# Side-chain requirements of a minibinder against ribosomal protein uL30

The target was uL30, a protein of the large ribosomal subunit, from Clostridia. The site addressed was an arginine-bearing loop, together with the start of the following helix and a histidine from another loop.

Target sequence, which may represent one domain of the protein: MAETKKPAAKKPAAKKPAVKKAASLTIKLTRSLSGRSEKQIATAQSLGLKKIGDVTVQPDNAQTNGKIAKISHMVLVTKA

Starting sequence of the 71-residue minibinder: PSQAELRRYLKALYDELEEIGERGLSMREVMRVARELKRIFKANEKLASDEVEAINDKVMDLYDDYYLLLQ

Co-folded model of the target and the binder:
């Protein structure tokens, strides 16, 4: 009788892609930040990137992908 | 300055940077052009269109390429 509370457990688990391991991205800064727009600099710094060669690991989600899109020409992205 | 004037100035700096690469890379000359680009872009960043920002990115990308070659 109380088993109809909801299969809420289905919501979080059933919709993710088949990637099991690390839904994460390795992001390497390949261009200098000096001379770039303030928006680009702020985006890179929010990812923890300051100098050419800096590497960060971030979750593969919409927020991270949105940041990457703003500086896509300045980074190399690989799946971790 | 108008967006067309900014585009022209930044494209002229790109062309100058290309000329430096053709006649023989010099860190001094590369840095001179980069410093001027940064000064002009910073002074006009609030007014810069997306197109002007893209040209600034192109010039800075070329600078980065030359810097790496000079290591």

All structures and binding outcomes were predicted by computation, and none was measured.

In the starting model, the binder's second helix set K38, F41 and E45 against target S34, G35, S37 and E38. Its third helix placed E53 by target K39, N56 and M60 along the loop, and four aspartates (D57, D61, D64 and D65) around target R31 and R36. In each trial, a script made replacements in the best design so far, termed the reference.

## Trial 1. E45D, L47K and Y67I

For the E45D, L47K and Y67I variant, the predicted affinity improved. Binder D45 kept the glutamate's contacts with target S37 and E38, including the proximity of like charges, while binder positions 47 and 67 had no lasting contact before or after. Binder E53 gained a hydrogen bond and packing with target S37, which may explain the benefit, although no single replacement could be credited. All three were carried forward.

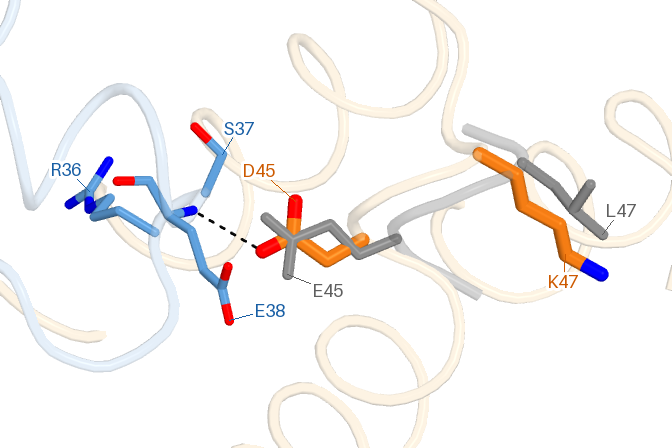
E45D and L47K near target R36, S37 and E38, with old side chains in gray, new ones in orange and target residues in blue. The close-ups each come from a single predicted structure, whose polar contacts are dashed; the text counts only contacts that most of the models share.

## Trial 2. E18L, D45E and N56H

As a result of E18L, D45E and N56H, much predicted affinity was lost. Binder H56 kept the hydrogen bond to the target G35 backbone and added packing against R36, while binder L18 lay outside the interface. Binder K38, however, stopped packing against target S34 and G35, and binder E53 exchanged its hydrogen bond to target S37 for a salt bridge with K39. These shifts suggested a poorer fit along the loop, and the reference was retained.

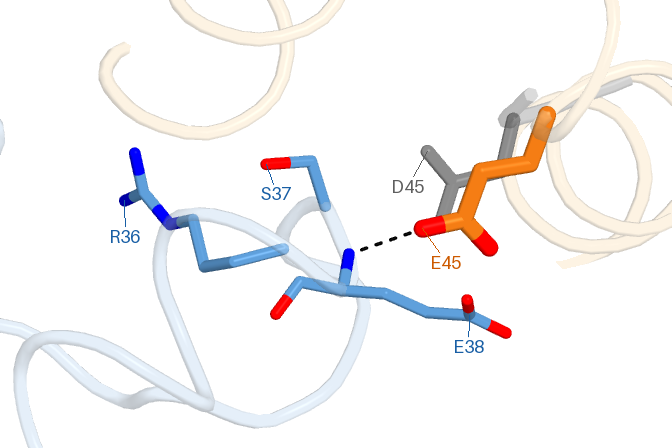
D45E beside target R36, S37 and E38.

## Trial 3. R23K, K38M and M60Y

The R23K, K38M and M60Y variant was modelled to engage the target far less strongly than the reference did, and no reliable complex emerged. In the reference, binder K38 hydrogen-bonded to target S34, binder M60 lay against target G35 and R36, and binder R23 made no steady contact. Losing the lysine's amine or pressing a rigid ring against the loop could have been responsible.

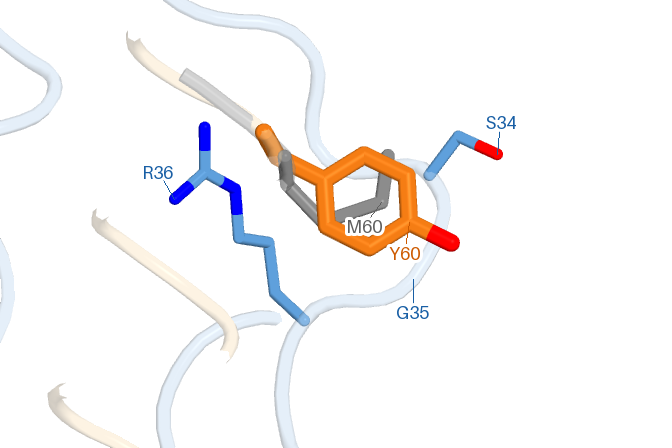
M60Y beside target S34, G35 and R36.

## Trial 4. D57N, M60E and D64E

Relative to the reference, D57N, M60E and D64E were predicted to disfavor complex formation strongly. All three original side chains had touched target R36, the aspartates through salt bridges and the methionine through packing. The variant could not be placed with confidence, so disruption of this arginine's surroundings remained an inference.

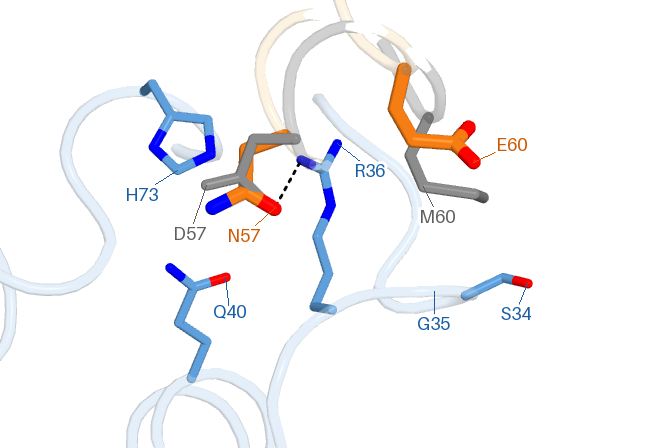
D57N and M60E with target S34, G35, R36, Q40 and H73.

## Trial 5. P1M, K38E and D65I

Against the reference, P1M, K38E and D65I were predicted to leave a much poorer binder, with no well-defined bound position. Binder P1 had been outside the interface. K38E removed the donor of a hydrogen bond to target S34, and D65I removed a charge paired with target R31, so either was a plausible cause.

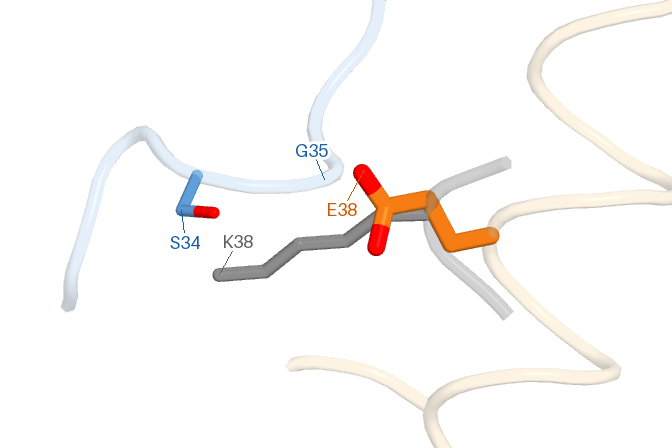
K38E on the binder, beside target S34 and G35.

## Trial 6. K38R

The K38R variant was expected to bind far less avidly than the reference, and its placement was uncertain. Because arginine preserves the positive charge, charge alone appeared insufficient here. Lysine's slender chain and compact amine may have fitted against target S34 and G35 better than a broad guanidinium group could.

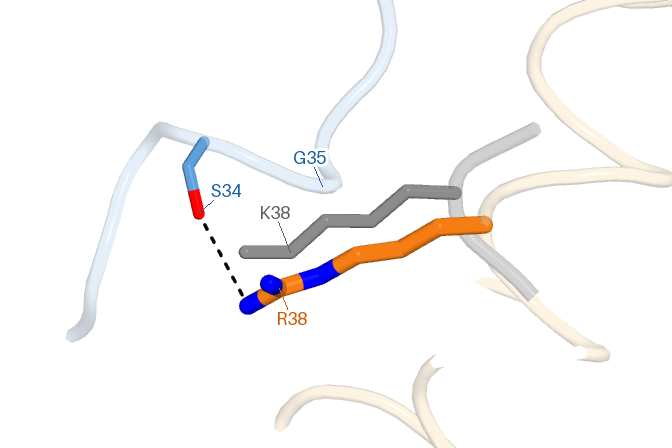
K38R beside target S34 and G35.

## Trial 7. F41W, D57N and D65Y

For the F41W, D57N and D65Y variant, the computed affinity declined steeply. The replacements enlarged the ring that had rested on target S37 and neutralized salt-bridge partners of target R36 and R31. Weaker electrostatic attraction was a reasonable explanation, but no dependable structure was available to support it.

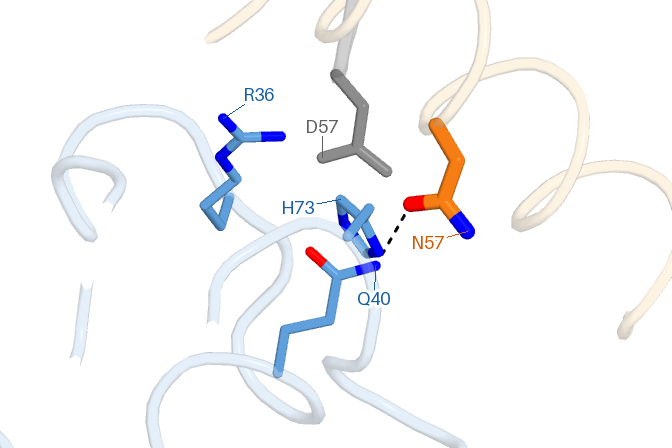
D57N with target R36, Q40 and H73.

## Trial 8. K38M, D45E and N56Y

As a result of K38M, D45E and N56Y, predicted affinity was lost. Binder M38 touched target G35 but no longer bonded to S34. Binder E45 and E53 ceased to pack against target S37, and binder D64 lost its hold on target S32. New contacts formed, among them binder Y56, K42 and M60 with target R36 and binder E53 with target K39, but these apparently did not offset the losses at the three serines.

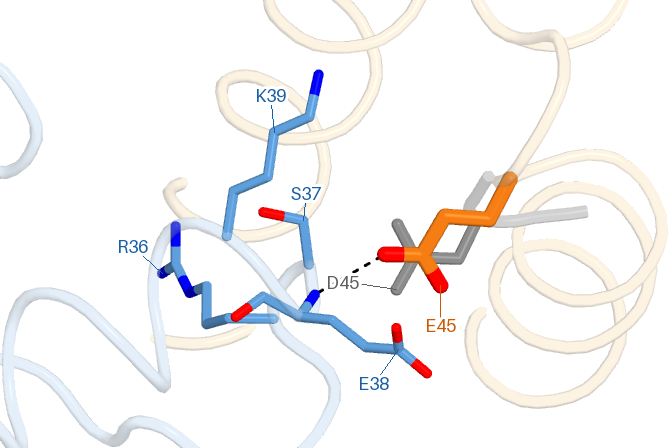
D45E with target R36, S37, E38 and K39.

## Trial 9. D57E

The D57E variant engaged the target far less strongly than the reference in the prediction, which gave no trustworthy arrangement. Binder D57 had formed a salt bridge with target R36 and hydrogen bonds with Q40 and H73. Glutamate carries the same charge one methylene farther out, which suggested that this network depended on the reach of the side chain.

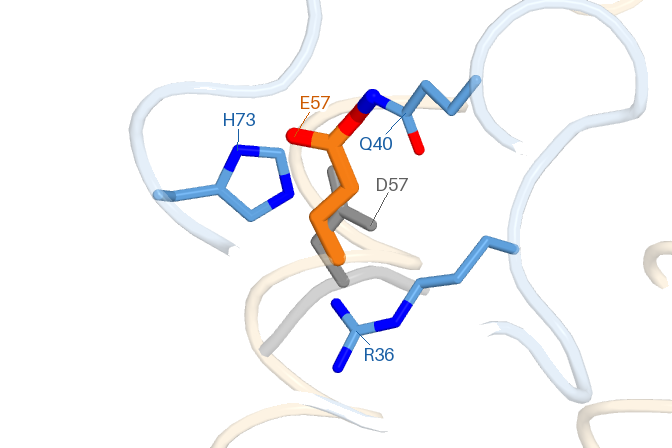
D57E with target R36, Q40 and H73.

## Trial 10. M60L, D64K and D65V

Relative to the reference, M60L, D64K and D65V seemed to disfavor the modelled complex severely, leaving its geometry unresolved. D64K put a positive charge where an aspartate had paired with target R36, and D65V removed a partner of target R31. These changes probably eroded charge complementarity, although the effect of the branched leucine could not be separated from theirs.

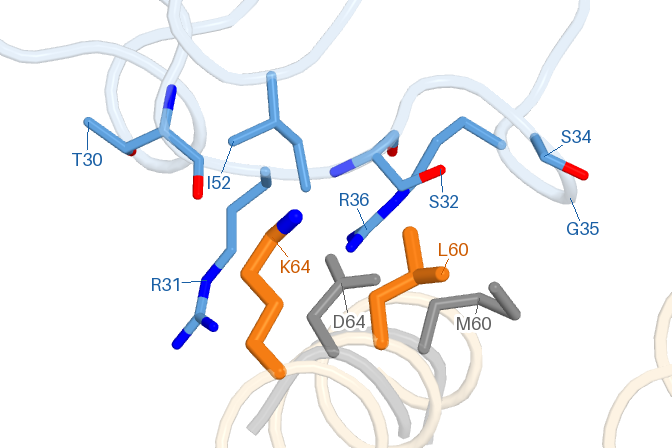
D64K and M60L laid onto the earlier design's pose, near target R31, S32, S34, G35 and R36.

## Trial 11. R28E, F41L and N56Y

R28E, F41L and N56Y were predicted to make a far poorer binder than the reference. Binder F41 had rested on target S37 and binder N56 had bonded to the target G35 backbone, whereas binder R28 had no stable contact. No credible complex was obtained. Since Y56 had been accommodated in trial 8, the other replacements or the combination may have been at fault.

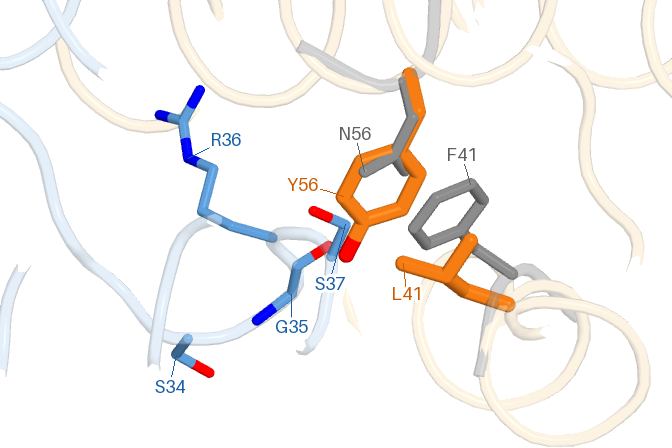
F41L and N56Y superimposed on the earlier design's pose, with target S34, G35, R36 and S37.

## Trial 12. L10F, E19A and Y63I

The L10F, E19A and Y63I variant was expected to bind more avidly than the reference. Binder positions 10 and 19 lay in the first helix and position 63 in the third, and none touched the target consistently before or after. The contacts did not explain the gain, which may have arisen within the binder's own fold. This variant became the reference.

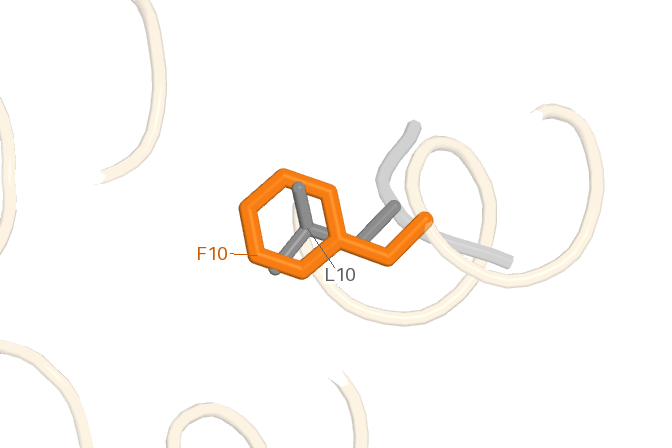
L10F, with no target residue close enough to be drawn.

## Trial 13. L37A

For the L37A variant, the predicted affinity improved. Neither side chain made steady contact with the target from this position in the second helix. Binder D45 gained packing against target E38, although earlier designs had also shown that contact. A smaller residue beside binder K38 may have let the helix settle more favorably, and the replacement was carried forward.

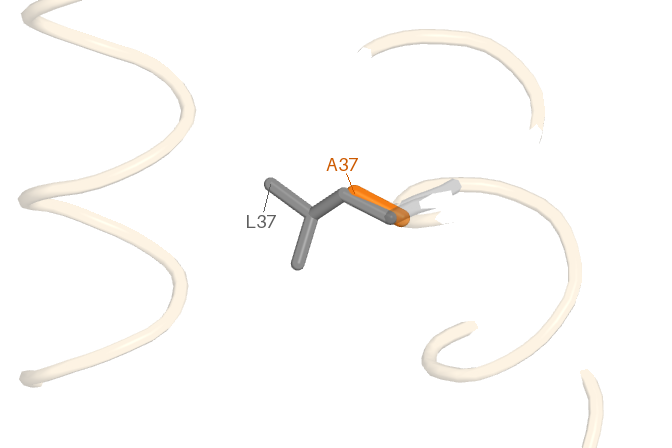
L37A, with no target residue near enough to be shown.

## Trial 14. M60W, D61T and D65K

As a result of M60W, D61T and D65K, a large amount of computed affinity was lost, along with any definite binding mode. Binder D61 had bridged target R31 and R36, and binder D65 had also paired with R31. That arginine thus lost both acidic partners and would have faced a lysine, while the tryptophan may have crowded the loop.

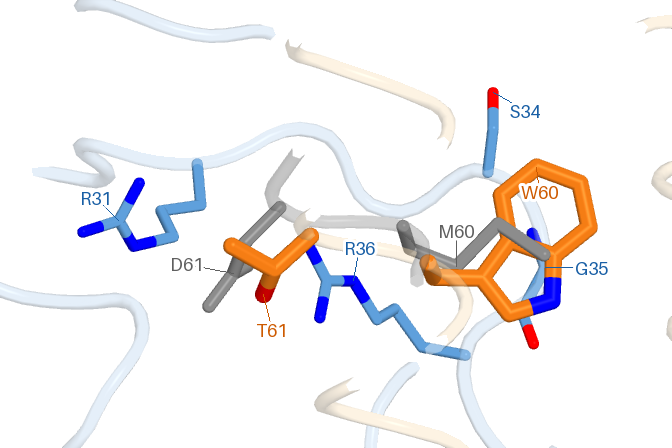
M60W and D61T with target R31, S34, G35 and R36.

## Trial 15. D57W

The D57W variant was modelled to engage the target far less strongly than the reference did, and it could not be positioned reliably. A bulky, neutral indole was unlikely to reproduce the aspartate's bonds to target R36, Q40 and H73. Together with D57E, this pointed to a preference for a short acidic side chain.

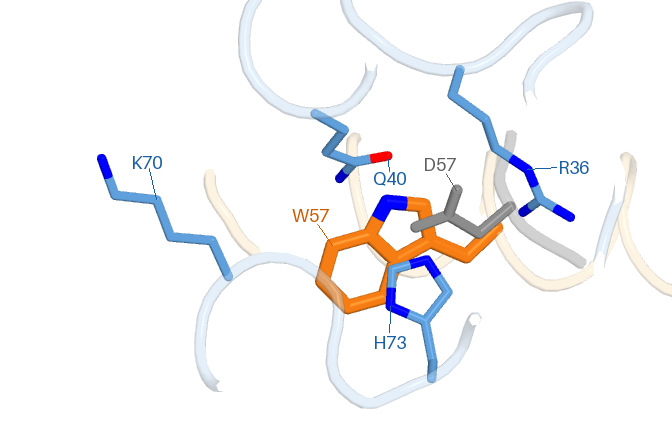
D57W with target R36, Q40, K70 and H73.

## Trial 16. F41T, D45Y and D61Q

Relative to the reference, F41T, D45Y and D61Q were computed to disfavor complex formation heavily. The first two altered the binder surface against target S37 and E38, and the third removed a charge shared by target R31 and R36. With no secure model of the complex, the loss could not be traced to a particular contact.

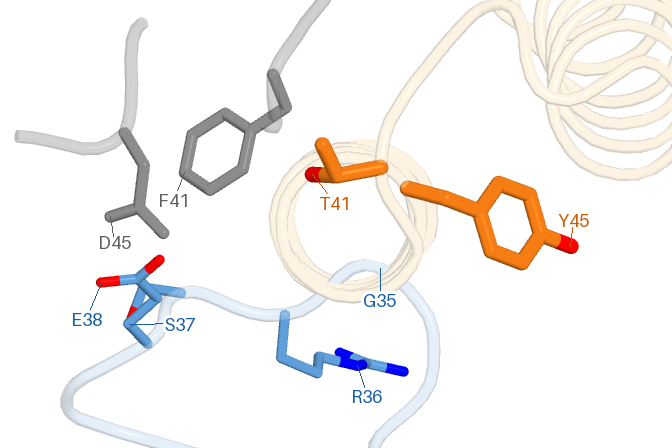
D45Y and F41T laid onto the earlier design's pose, with target G35, R36, S37 and E38.

## Trial 17. K38R, D57N and D61N

Against the reference, K38R, D57N and D61N were predicted to leave a poorer binder. Binder R38 packed against target S34 and G35 without the lysine's hydrogen bond. Both asparagines hydrogen-bonded to target R36, but the aspartates' salt bridges were gone, and target Q40 bonded to binder E53 instead of position 57. The amides thus seemed to preserve shape while sacrificing attraction. The penalty was milder than for K38R alone, possibly because the reference had since changed.

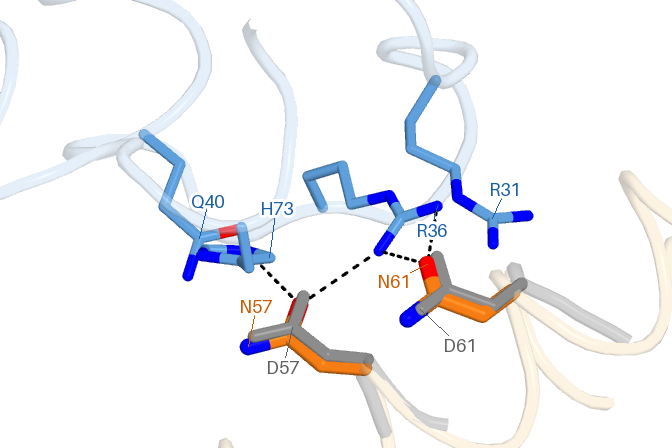
D57N and D61N with target R31, R36, Q40 and H73.

## Trial 18. D65Q

The D65Q variant was expected to bind far less avidly than the reference. The salt bridge with target R31 gave way to a glancing contact, and binder D61 also lost its backbone hydrogen bond and packing with that arginine. This single replacement suggested that D65 both attracted target R31 and held it in place for the neighboring aspartate.

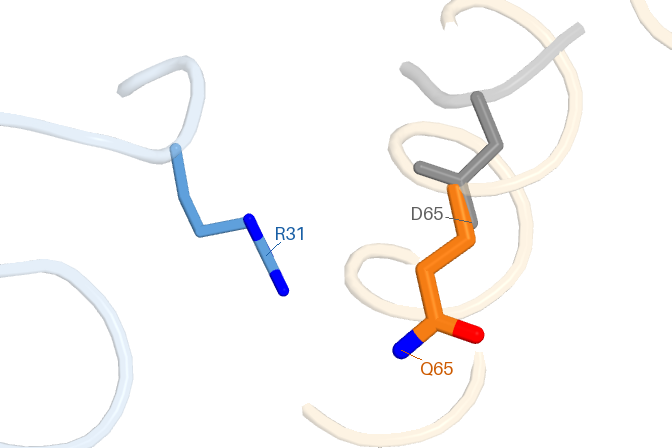
D65Q beside target R31.

## Trial 19. F41Y, N56A and D61N

For the F41Y, N56A and D61N variant, the predicted affinity declined sharply, and the bound arrangement was indeterminate. The replacements added a hydroxyl to the ring beside target S37, removed the amide bonded to target G35, and neutralized a partner of both target arginines. Any of these could have contributed.

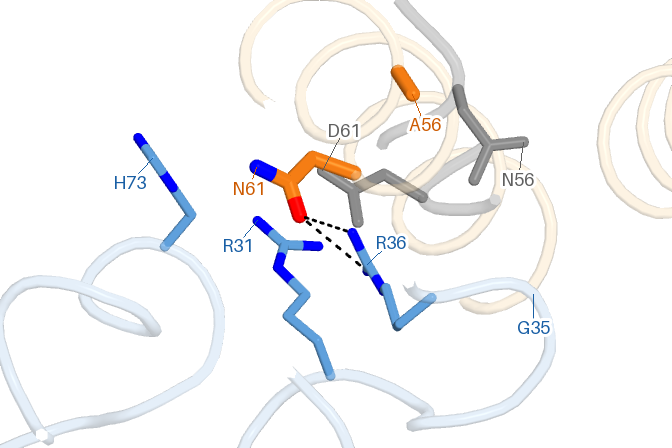
D61N and N56A with target R31, G35, R36 and H73.

## The final design and the preferences of the site

The best design overall came from trial 13 and carried L10F, E19A, L37A, E45D, L47K, Y63I and Y67I. It was predicted to bind far better than the starting design, through a confidently modelled interface. Of the replaced positions, only 45 made steady contact with the target.

Final sequence: PSQAELRRYFKALYDELEAIGERGLSMREVMRVAREAKRIFKANDKKASDEVEAINDKVMDLIDDYILLLQ

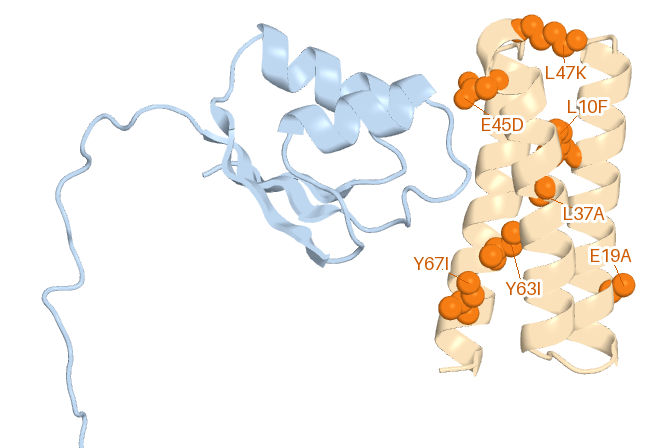
The final complex, with the target in pale blue, the binder in pale orange and side chains that differ from the start as orange spheres.

The predictions favored an acidic face on the binder's third helix, with D57, D61 and D64 around target R36, and D61 and D65 on target R31. Single replacements supported aspartate at binder positions 57 and 65, and lysine at 38 against target S34 and G35. Evidence elsewhere came from combined replacements. It was consistent with keeping the binder's flexible M60 and small, polar N56 along the loop, and its aromatic F41 and short D45 near target S37. Binder E53, which contacted target S37, K39 and Q40, was never varied.

The changes to avoid, by these predictions, were lengthening or enlarging binder D57, neutralizing or reversing the aspartate charges, and exchanging K38, even for arginine. The favored designs left this polar network intact and differed mainly at positions outside direct contact with the target.